The surface covered by this antibody Fv lies on a small DUF1918 domain-containing protein from Halobacteria. It consists of short strands and adjoining loops rich in aspartate and glutamate. Every structure and binding outcome described here was computed, and none was measured in an assay.

Target sequence: MSFDEDDRVVLSDDHSEFDGQEGRITQVMDTMFGDATYTVSFEDGQETGIPESDLSAADDTETEE

Starting heavy and light chains: VH: QVQLVQSGAEVKKPGSSVKVSCKASGGTFGILAISWVRQAPGQGLEWMGWIIIIEGTTNYAQKFQGRVIITADESSNTAYMELNSLKSEDTAVYYCAKNYQGYRGGRLVIRYGILAIWGQGTMVTVSS VL: DIVLTQTPLSLPVSLGDQASISCRSSQSLLRKKGKNHLHWYLQKPGQSPKLLIYKTSNRFSGVPDRFSGSGSGTDFTLKISRVEAEDLGVYFCSQGLNAPQITFGAGTKLELK

Predicted starting complex, target first:
Amino acid sequence: MSFDEDDRVVLSDDHSEFDGQEGRITQVMDTMFGDATYTVSFEDGQETGIPESDLSAADDTETEE
Amino acid sequence: QVQLVQSGAEVKKPGSSVKVSCKASGGTFGILAISWVRQAPGQGLEWMGWIIIIEGTTNYAQKFQGRVIITADESSNTAYMELNSLKSEDTAVYYCAKNYQGYRGGRLVIRYGILAIWGQGTMVTVSS
Amino acid sequence: DIVLTQTPLSLPVSLGDQASISCRSSQSLLRKKGKNHLHWYLQKPGQSPKLLIYKTSNRFSGVPDRFSGSGSGTDFTLKISRVEAEDLGVYFCSQGLNAPQITFGAGTKLELK
Repeated sequence: MSFDEDDRVVLSDDHSEFDGQEGRITQVMDTMFGDATYTVSFEDGQETGIPESDLSAADDTETEE
Repeated sequence: QVQLVQSGAEVKKPGSSVKVSCKASGGTFGILAISWVRQAPGQGLEWMGWIIIIEGTTNYAQKFQGRVIITADESSNTAYMELNSLKSEDTAVYYCAKNYQGYRGGRLVIRYGILAIWGQGTMVTVSS
Repeated sequence: DIVLTQTPLSLPVSLGDQASISCRSSQSLLRKKGKNHLHWYLQKPGQSPKLLIYKTSNRFSGVPDRFSGSGSGTDFTLKISRVEAEDLGVYFCSQGLNAPQITFGAGTKLELK
């Protein structure tokens, strides 16, 4: 499932300083091989070139017991 | 490289307002975040707030909440800081500063809170 | 607020000396991925501050290798292996752990004896 601009996402990338942070997609870039990459804006920074496999949709509700 | 050029020195009376501009010039990459930092004569640095331009969001230090307004005009690559209800203790040099950007494995990484490029400063003197 | 305490506030040196400046944070500046959000700036006399070291130990572009940063958590150090005349000025540490807020230490003035 692909993402669009303004979607809220969570980054999963052990090498990124933004790993585990929620951000907003500000740009979608097609690659020459057809897979999109994303620019995501976080609270204190931004990262480009993020593949879809490193992103998940952000939860808007936490489950409490 | 990007340079930040600020407006000229100002002399203001107590109770008035000042609006300092910060224009980005040079370079091919846009300004993503601008912080404002002031320094009273002989004193240290005090962060006032920032604007994250792509988000259109501002955040202010609690000390300045309600007196400071930070804005940007993307069409002119200019950020502004307006400080209202000026007092003599607001006499200071006001700096603008822009985010750090770097690369990690070919990815561009931008950190808003690392102040990589600073303007030349704008002296604001508040006296009667 | 996170308070940064720099020591010493004044550091008299002779050219060629090794210099060491401490910055202590009231809270840990370490994020999950082992990244410490502590940065160093130099303000030379009559100039605006300039970024020197970011994320504890990374030298910004154009910064000589005689500058090094170290530390983790709450205790950080900036070292200058051999002080030169252009190194004189005021050194500030800063932190940005909890966006959007940034705070600075009070500064350490590196000056000639």

Numbering runs sequentially along each chain. Antibody residues are marked heavy or light, and unmarked residues belong to the target. In each round a script made replacements in the template, meaning the best design so far. The starting design had no reliably predicted binding pose.

Round 1 tried heavy L32→I/Y112→H, in CDR-H1 and CDR-H3, where neither original residue could be assigned contacts. Next to the template, the variant was predicted to bind worse. Its pose was also uncertain, so no structural reason could be given.

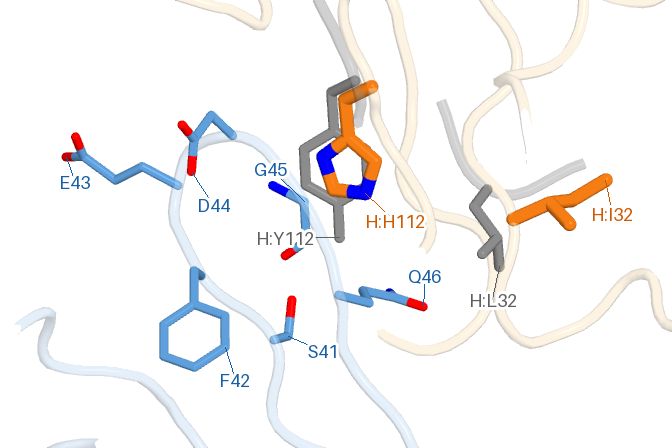
Heavy L32→I/Y112→H is shown with target S41 to Q46, with old side chains gray, new ones orange and target residues blue. These views use one predicted model apiece and draw its polar contacts as dashes; the text counts only contacts that most of the models share.

Round 2 made heavy Y112→L/G113→F, at neighboring CDR-H3 positions whose contacts were likewise unknown. With these replacements in place, the binder was predicted to underperform the template. Again no dependable pose emerged to explain the result.

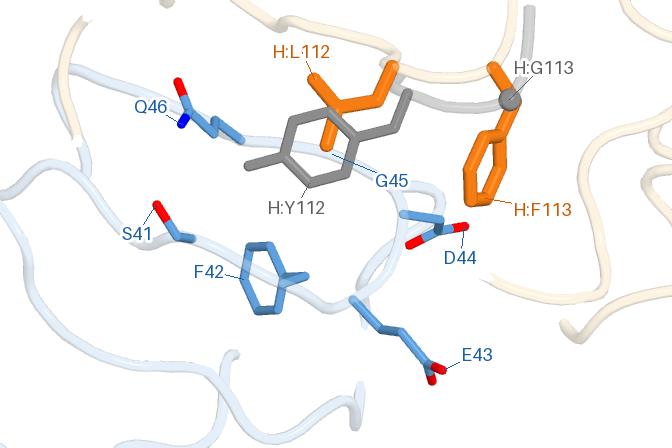
Heavy Y112→L/G113→F is shown with target S41 to Q46.

Round 3 paired heavy I31→N/R111→P, in CDR-H1 and CDR-H3, also without known contacts. The variant's affinity was estimated to be far higher than the template's, and it became the new template. A clear pose appeared, although heavy N31 only grazed Q46 and heavy P111 lay lightly against E17, F18, D44 and G45. Proline restricts the backbone, so it may have shaped CDR-H3 for pairing with the target's Q46 to T48 strand, but neither replacement was tested alone.

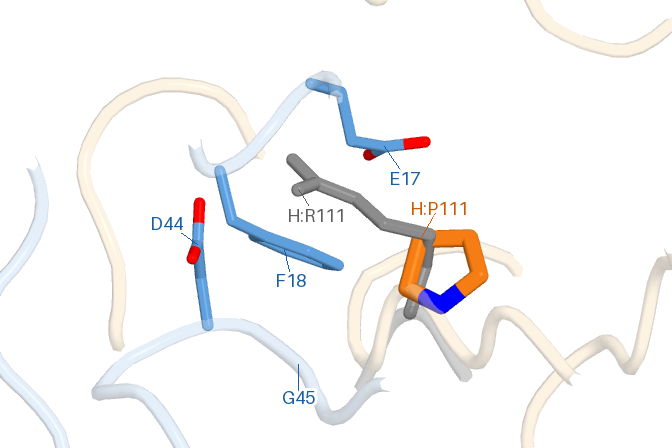
Heavy R111→P is shown with target E17, F18, D44 and G45.

Round 4 introduced heavy L108→R/Y112→R in CDR-H3. The leucine had packed on T48 and hydrogen-bonded to it through its backbone. The tyrosine had hydrogen-bonded to S41 and Q46, paired backbones with D44 and packed along D44 to Q46. Relative to the template, predicted binding deteriorated. Heavy R108 kept the T48 contacts, while heavy R112 gave up Q46 and reached the backbone of F42 and E43. Neither arginine formed a salt bridge, suggesting that added positive charge is not enough even on this acidic surface.

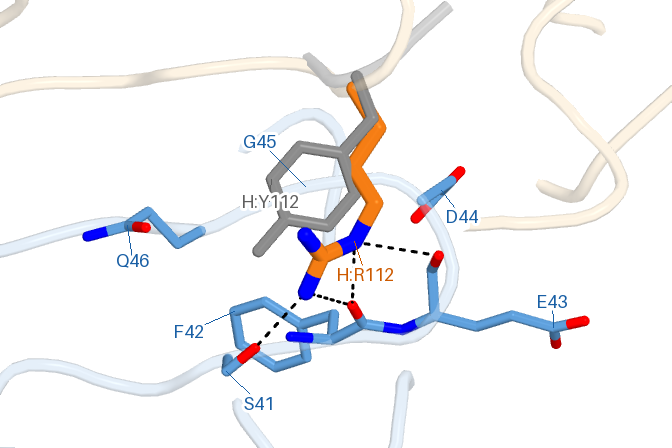
Heavy Y112→R is shown with target S41 to Q46.

Round 5 tested heavy E55→Q/I110→D. The CDR-H2 glutamate had formed a salt bridge with R24 and a hydrogen bond with S41, and the CDR-H3 isoleucine had packed on Q46 and paired backbones with it. Compared with the template, the variant was predicted to bind far worse. No trustworthy pose remained. An aspartate facing an acidic target was a plausible cause, though the glutamate's charge was removed at the same time.

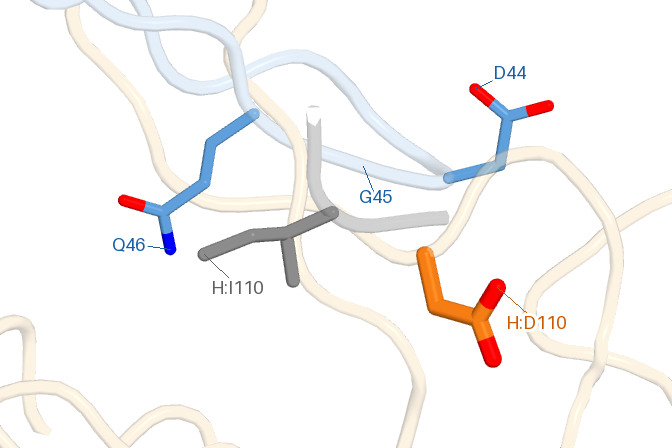
Heavy I110→D, laid onto the template's pose, is shown with target D44, G45 and Q46.

Round 6 combined heavy V109→I/Y112→R in CDR-H3. The valine had rested on E47, and the tyrosine had contacted S41 and D44 to Q46. With this pair in place, the binder was predicted to roughly match the template, which was retained. Heavy I109 extended its packing to F18, and heavy R112 made the same contacts as in round 4. Either the arginine was tolerated, which would point to heavy L108→R in that earlier loss, or the extra packing offset its cost.

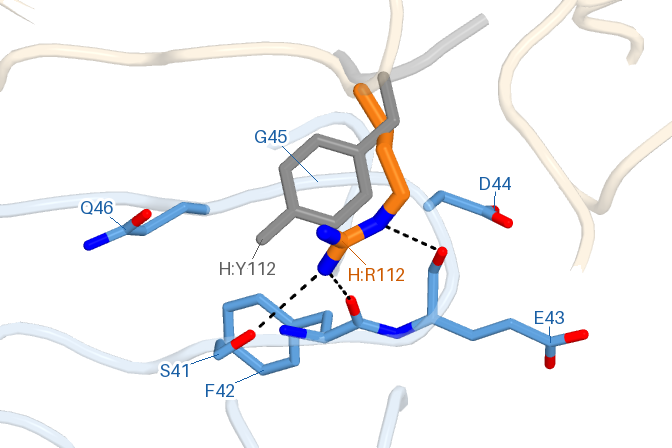
Heavy Y112→R is shown with target S41 to Q46.

Round 7 made heavy R107→N/light K55→Y. The CDR-H3 arginine had formed salt bridges with D13, E47 and D54, and the CDR-L2 lysine had formed one with E17. Estimated affinity was far lower than the template's. The variant could not be placed with confidence. Both new side chains were neutral, so lost charge pairing was the likely reason, with each one's share unknown.

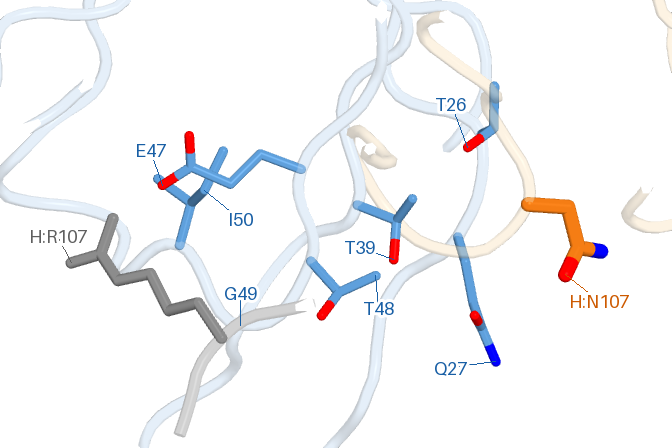
Heavy R107→N, laid onto the template's pose, is shown with target T26, Q27, T39 and E47 to I50.

Round 8 tried heavy Y112→V/light R31→I. The tyrosine had lain along D44 to Q46 and hydrogen-bonded to S41, while the CDR-L1 arginine had formed a salt bridge with D44. Predicted binding deteriorated sharply relative to the template. The pose became uncertain. Valine and isoleucine have no polar side-chain groups, so the pair probably weakened the hold around D44 from both chains.

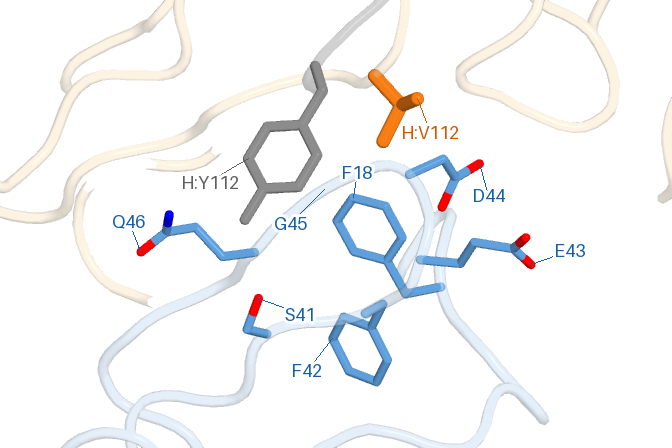
Heavy Y112→V, laid onto the template's pose, is shown with target F18 and S41 to Q46.

Round 9 introduced light H37→R/N98→Q. The CDR-L1 histidine had only brushed E17, and the CDR-L3 asparagine had no consistent target contact. Next to the template, the variant was predicted to bind better, and both replacements were carried forward. Light R37 formed salt bridges with E17 and D44, packed on D44 and hydrogen-bonded to its backbone. Nearby, light R31 and light K33 gained contacts with E17. Light Q98 made no lasting contact, so a long, positive side chain linking the acidic loops was the likelier source of the gain, though it was not tested alone.

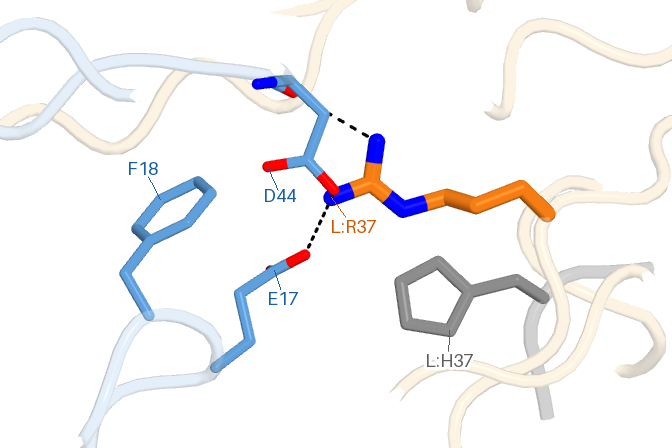
Light H37→R is shown with target E17, F18 and D44.

Round 10 tested heavy L108→M/V109→I, where the CDR-H3 leucine had engaged T48 and the valine had packed on E47. With these in place, the binder was predicted to underperform the template by a wide margin. Heavy M108 preserved the T48 contacts and heavy I109 added F18, while light R31 and light K33 lost their new E17 contacts. These small shifts did not readily explain so large a drop. The isoleucine had been part of a neutral pair in round 6, which cast some suspicion on the methionine, although the template had since changed.

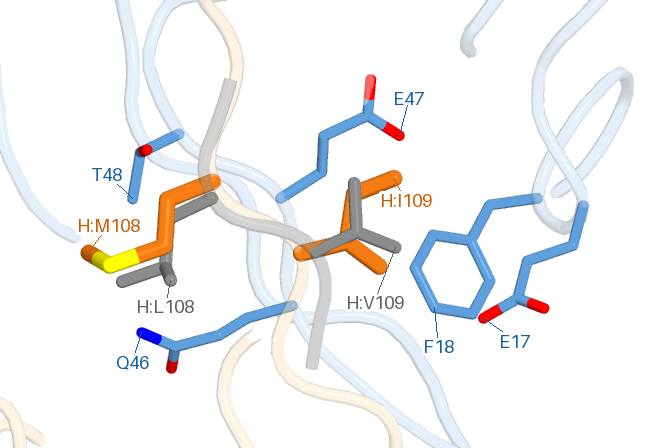
Heavy L108→M/V109→I is shown with target E17, F18 and Q46 to T48.

Round 11 paired heavy E55→Q/R107→Y. In this template the glutamate hydrogen-bonded to S41, and the arginine bridged D13, E47 and D54 while packing on E47 and G49. The variant's affinity was estimated to be far below the template's. No reliable pose was found. Tyrosine offers bulk but cannot balance clustered carboxylates, which probably mattered, though the glutamine may also have contributed.

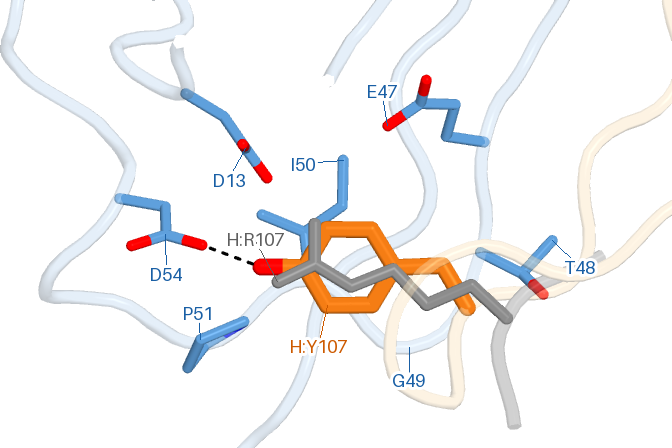
Heavy R107→Y is shown with target D13, E47 to P51 and D54.

Round 12 made heavy L115→F/light N36→S, at CDR-H3 and CDR-L1 positions that had no regular contact with the target. Relative to the template, predicted binding improved, and the variant took its place. Neither new residue engaged the target either, but heavy I54 began to pack on Q27. An indirect effect on loop shape was possible, although the contacts left the gain largely unexplained.

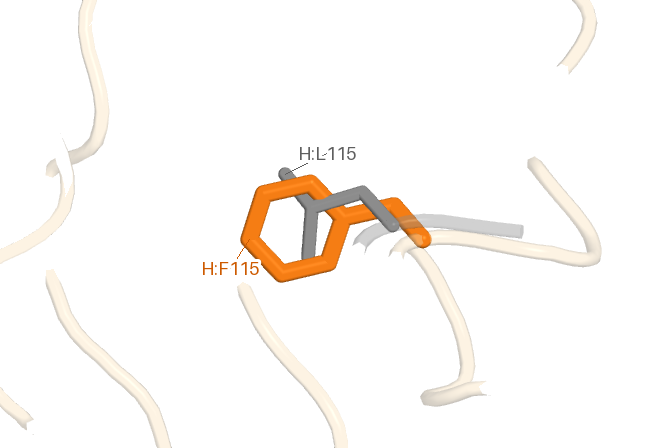
Heavy L115→F is shown, with no target residue close enough to be drawn.

Round 13 tried heavy I52→V/E55→N in CDR-H2. The isoleucine had skimmed Q46, and the glutamate had packed on T26 and hydrogen-bonded to S41. The variant was predicted to bind about as well as the template, which stayed. Heavy V52 still skimmed Q46, heavy N55 merely grazed R24 and T26, and heavy I54 left Q27. These CDR-H2 contacts therefore seemed dispensable, shifting suspicion in rounds 5 and 11 toward the CDR-H3 replacements.

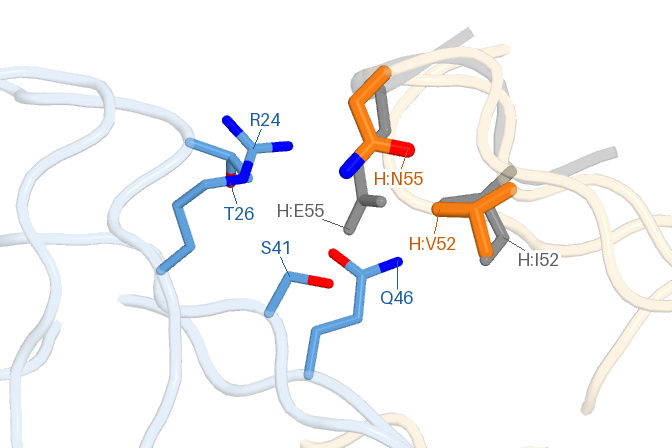
Heavy I52→V/E55→N is shown with target R24, T26, S41 and Q46.

Round 14 combined heavy I54→S/light R37→E. The CDR-H2 isoleucine had packed on Q27, and the CDR-L1 arginine had bridged E17 and D44. With both in place, the binder was predicted to fall far short of the template. It no longer had a dependable pose. Because the Q27 contact had been lost without evident cost in round 13, repulsion of the new glutamate by E17 and D44 was the more probable cause.

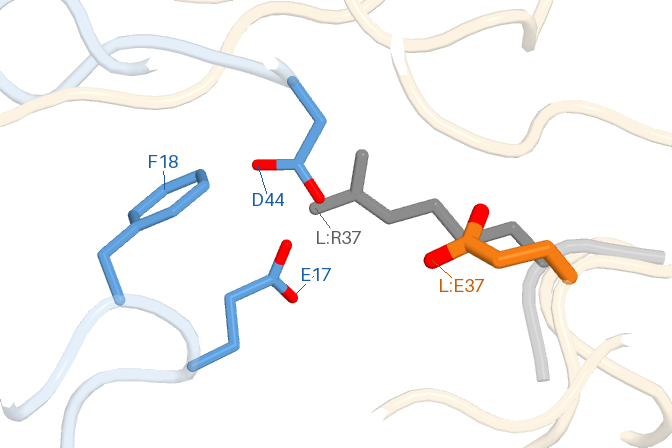
Light R37→E, laid onto the template's pose, is shown with target E17, F18 and D44.

Round 15 introduced heavy L108→F/V109→L, at the CDR-H3 positions that had packed on T48 and E47. Affinity was estimated to be lower than the template's. Heavy F108 kept the backbone hydrogen bonds but stopped packing on T48, while heavy L109 stayed on E47. Elsewhere, heavy I54 left Q27 and light K33 stopped packing on E17. The larger side chains may have fitted the strand less well and shifted the binder.

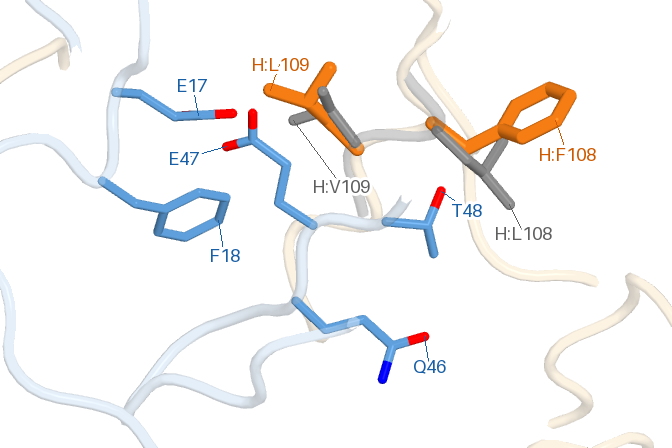
Heavy L108→F/V109→L is shown with target E17, F18 and Q46 to T48.

Round 16 tested heavy R107→G/I110→P in CDR-H3. The arginine had bridged D13, E47 and D54, and the isoleucine had packed on Q46 and paired with its backbone. Against the template, predicted binding deteriorated greatly. The pose could not be established. Glycine removes the charged side chain, and proline lacks the backbone NH used in strand pairing, so either could have been responsible.

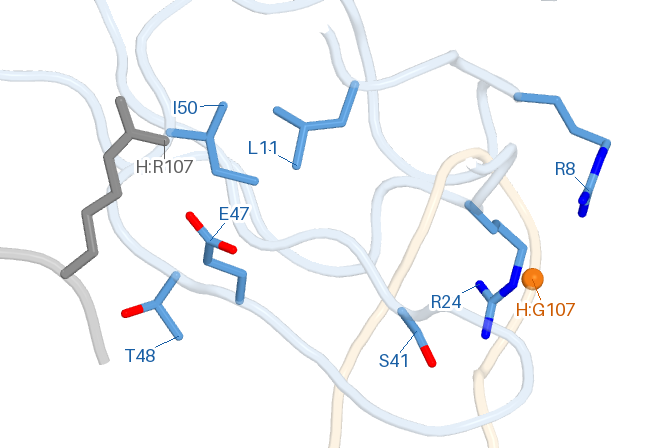
Heavy R107→G, laid onto the template's pose, is shown with target R8, L11, R24, S41, E47, T48 and I50.

Round 17 made light R31→K/K55→L, in CDR-L1 and CDR-L2, where the old residues had formed salt bridges with D44 and E17, respectively. Next to the template, the variant was predicted to bind worse. Light K31 preserved the D44 bridge, but light L55 made no stable contact, and light R37 lost its hydrogen bond to the D44 backbone. Removing a positive partner of E17 was the likeliest reason, though the arginine replacement could not be cleared.

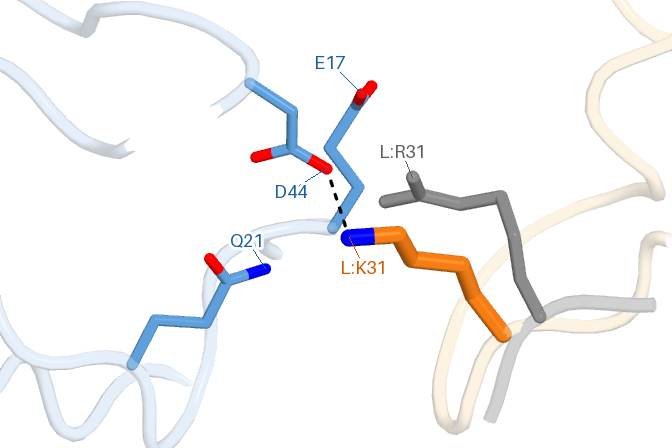
Light R31→K is shown with target E17, Q21 and D44.

The best design overall came from round 12 and carried heavy I31→N/R111→P/L115→F and light N36→S/H37→R/N98→Q. It had a confidently modelled interface and was predicted to bind far better than the starting design.

Its sequences were: VH: QVQLVQSGAEVKKPGSSVKVSCKASGGTFGNLAISWVRQAPGQGLEWMGWIIIIEGTTNYAQKFQGRVIITADESSNTAYMELNSLKSEDTAVYYCAKNYQGYRGGRLVIPYGIFAIWGQGTMVTVSS VL: DIVLTQTPLSLPVSLGDQASISCRSSQSLLRKKGKSRLHWYLQKPGQSPKLLIYKTSNRFSGVPDRFSGSGSGTDFTLKISRVEAEDLGVYFCSQGLQAPQITFGAGTKLELK

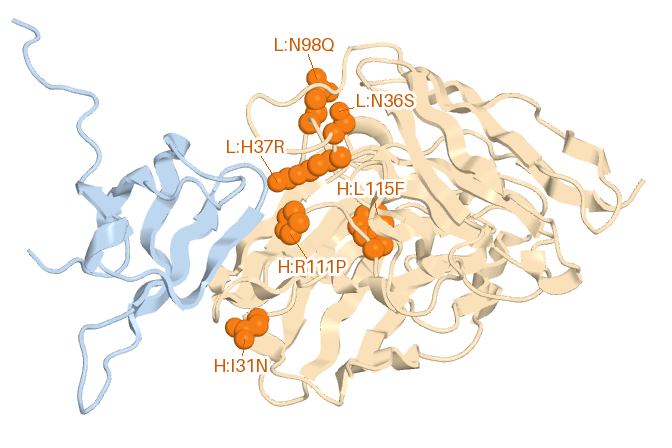
The whole final complex is shown with the target pale blue, the binder pale orange and side chains that differ from the start as orange spheres.

On this target, the predictions favored positive side chains placed directly against acidic residues. Heavy R107 met D13, E47 and D54, supported by heavy R104 at D13 and E47. Light R37 linked E17 and D44, with light R31 at D44, light K55 at E17 and light K33 at D19.

They also favored a CDR-H3 backbone paired with T48, Q46 and D44, through heavy L108, I110 and Y112. The preferred side chains were aliphatic at heavy 108 to 110, specifically leucine, valine and isoleucine, followed by the proline that arrived with the clear pose. Heavy 112 appeared to need a large side chain able to hydrogen-bond, with tyrosine retained and arginine tolerated in one pairing. CDR-H2 seemed more forgiving at heavy 52 and 55.

Although replacements were only tested in pairs, the predictions argued against neutralizing heavy R107, light R31 or light K55, placing acids at heavy 110 or light 37, putting proline at heavy 110, and exchanging heavy L108 for a longer or bulkier residue.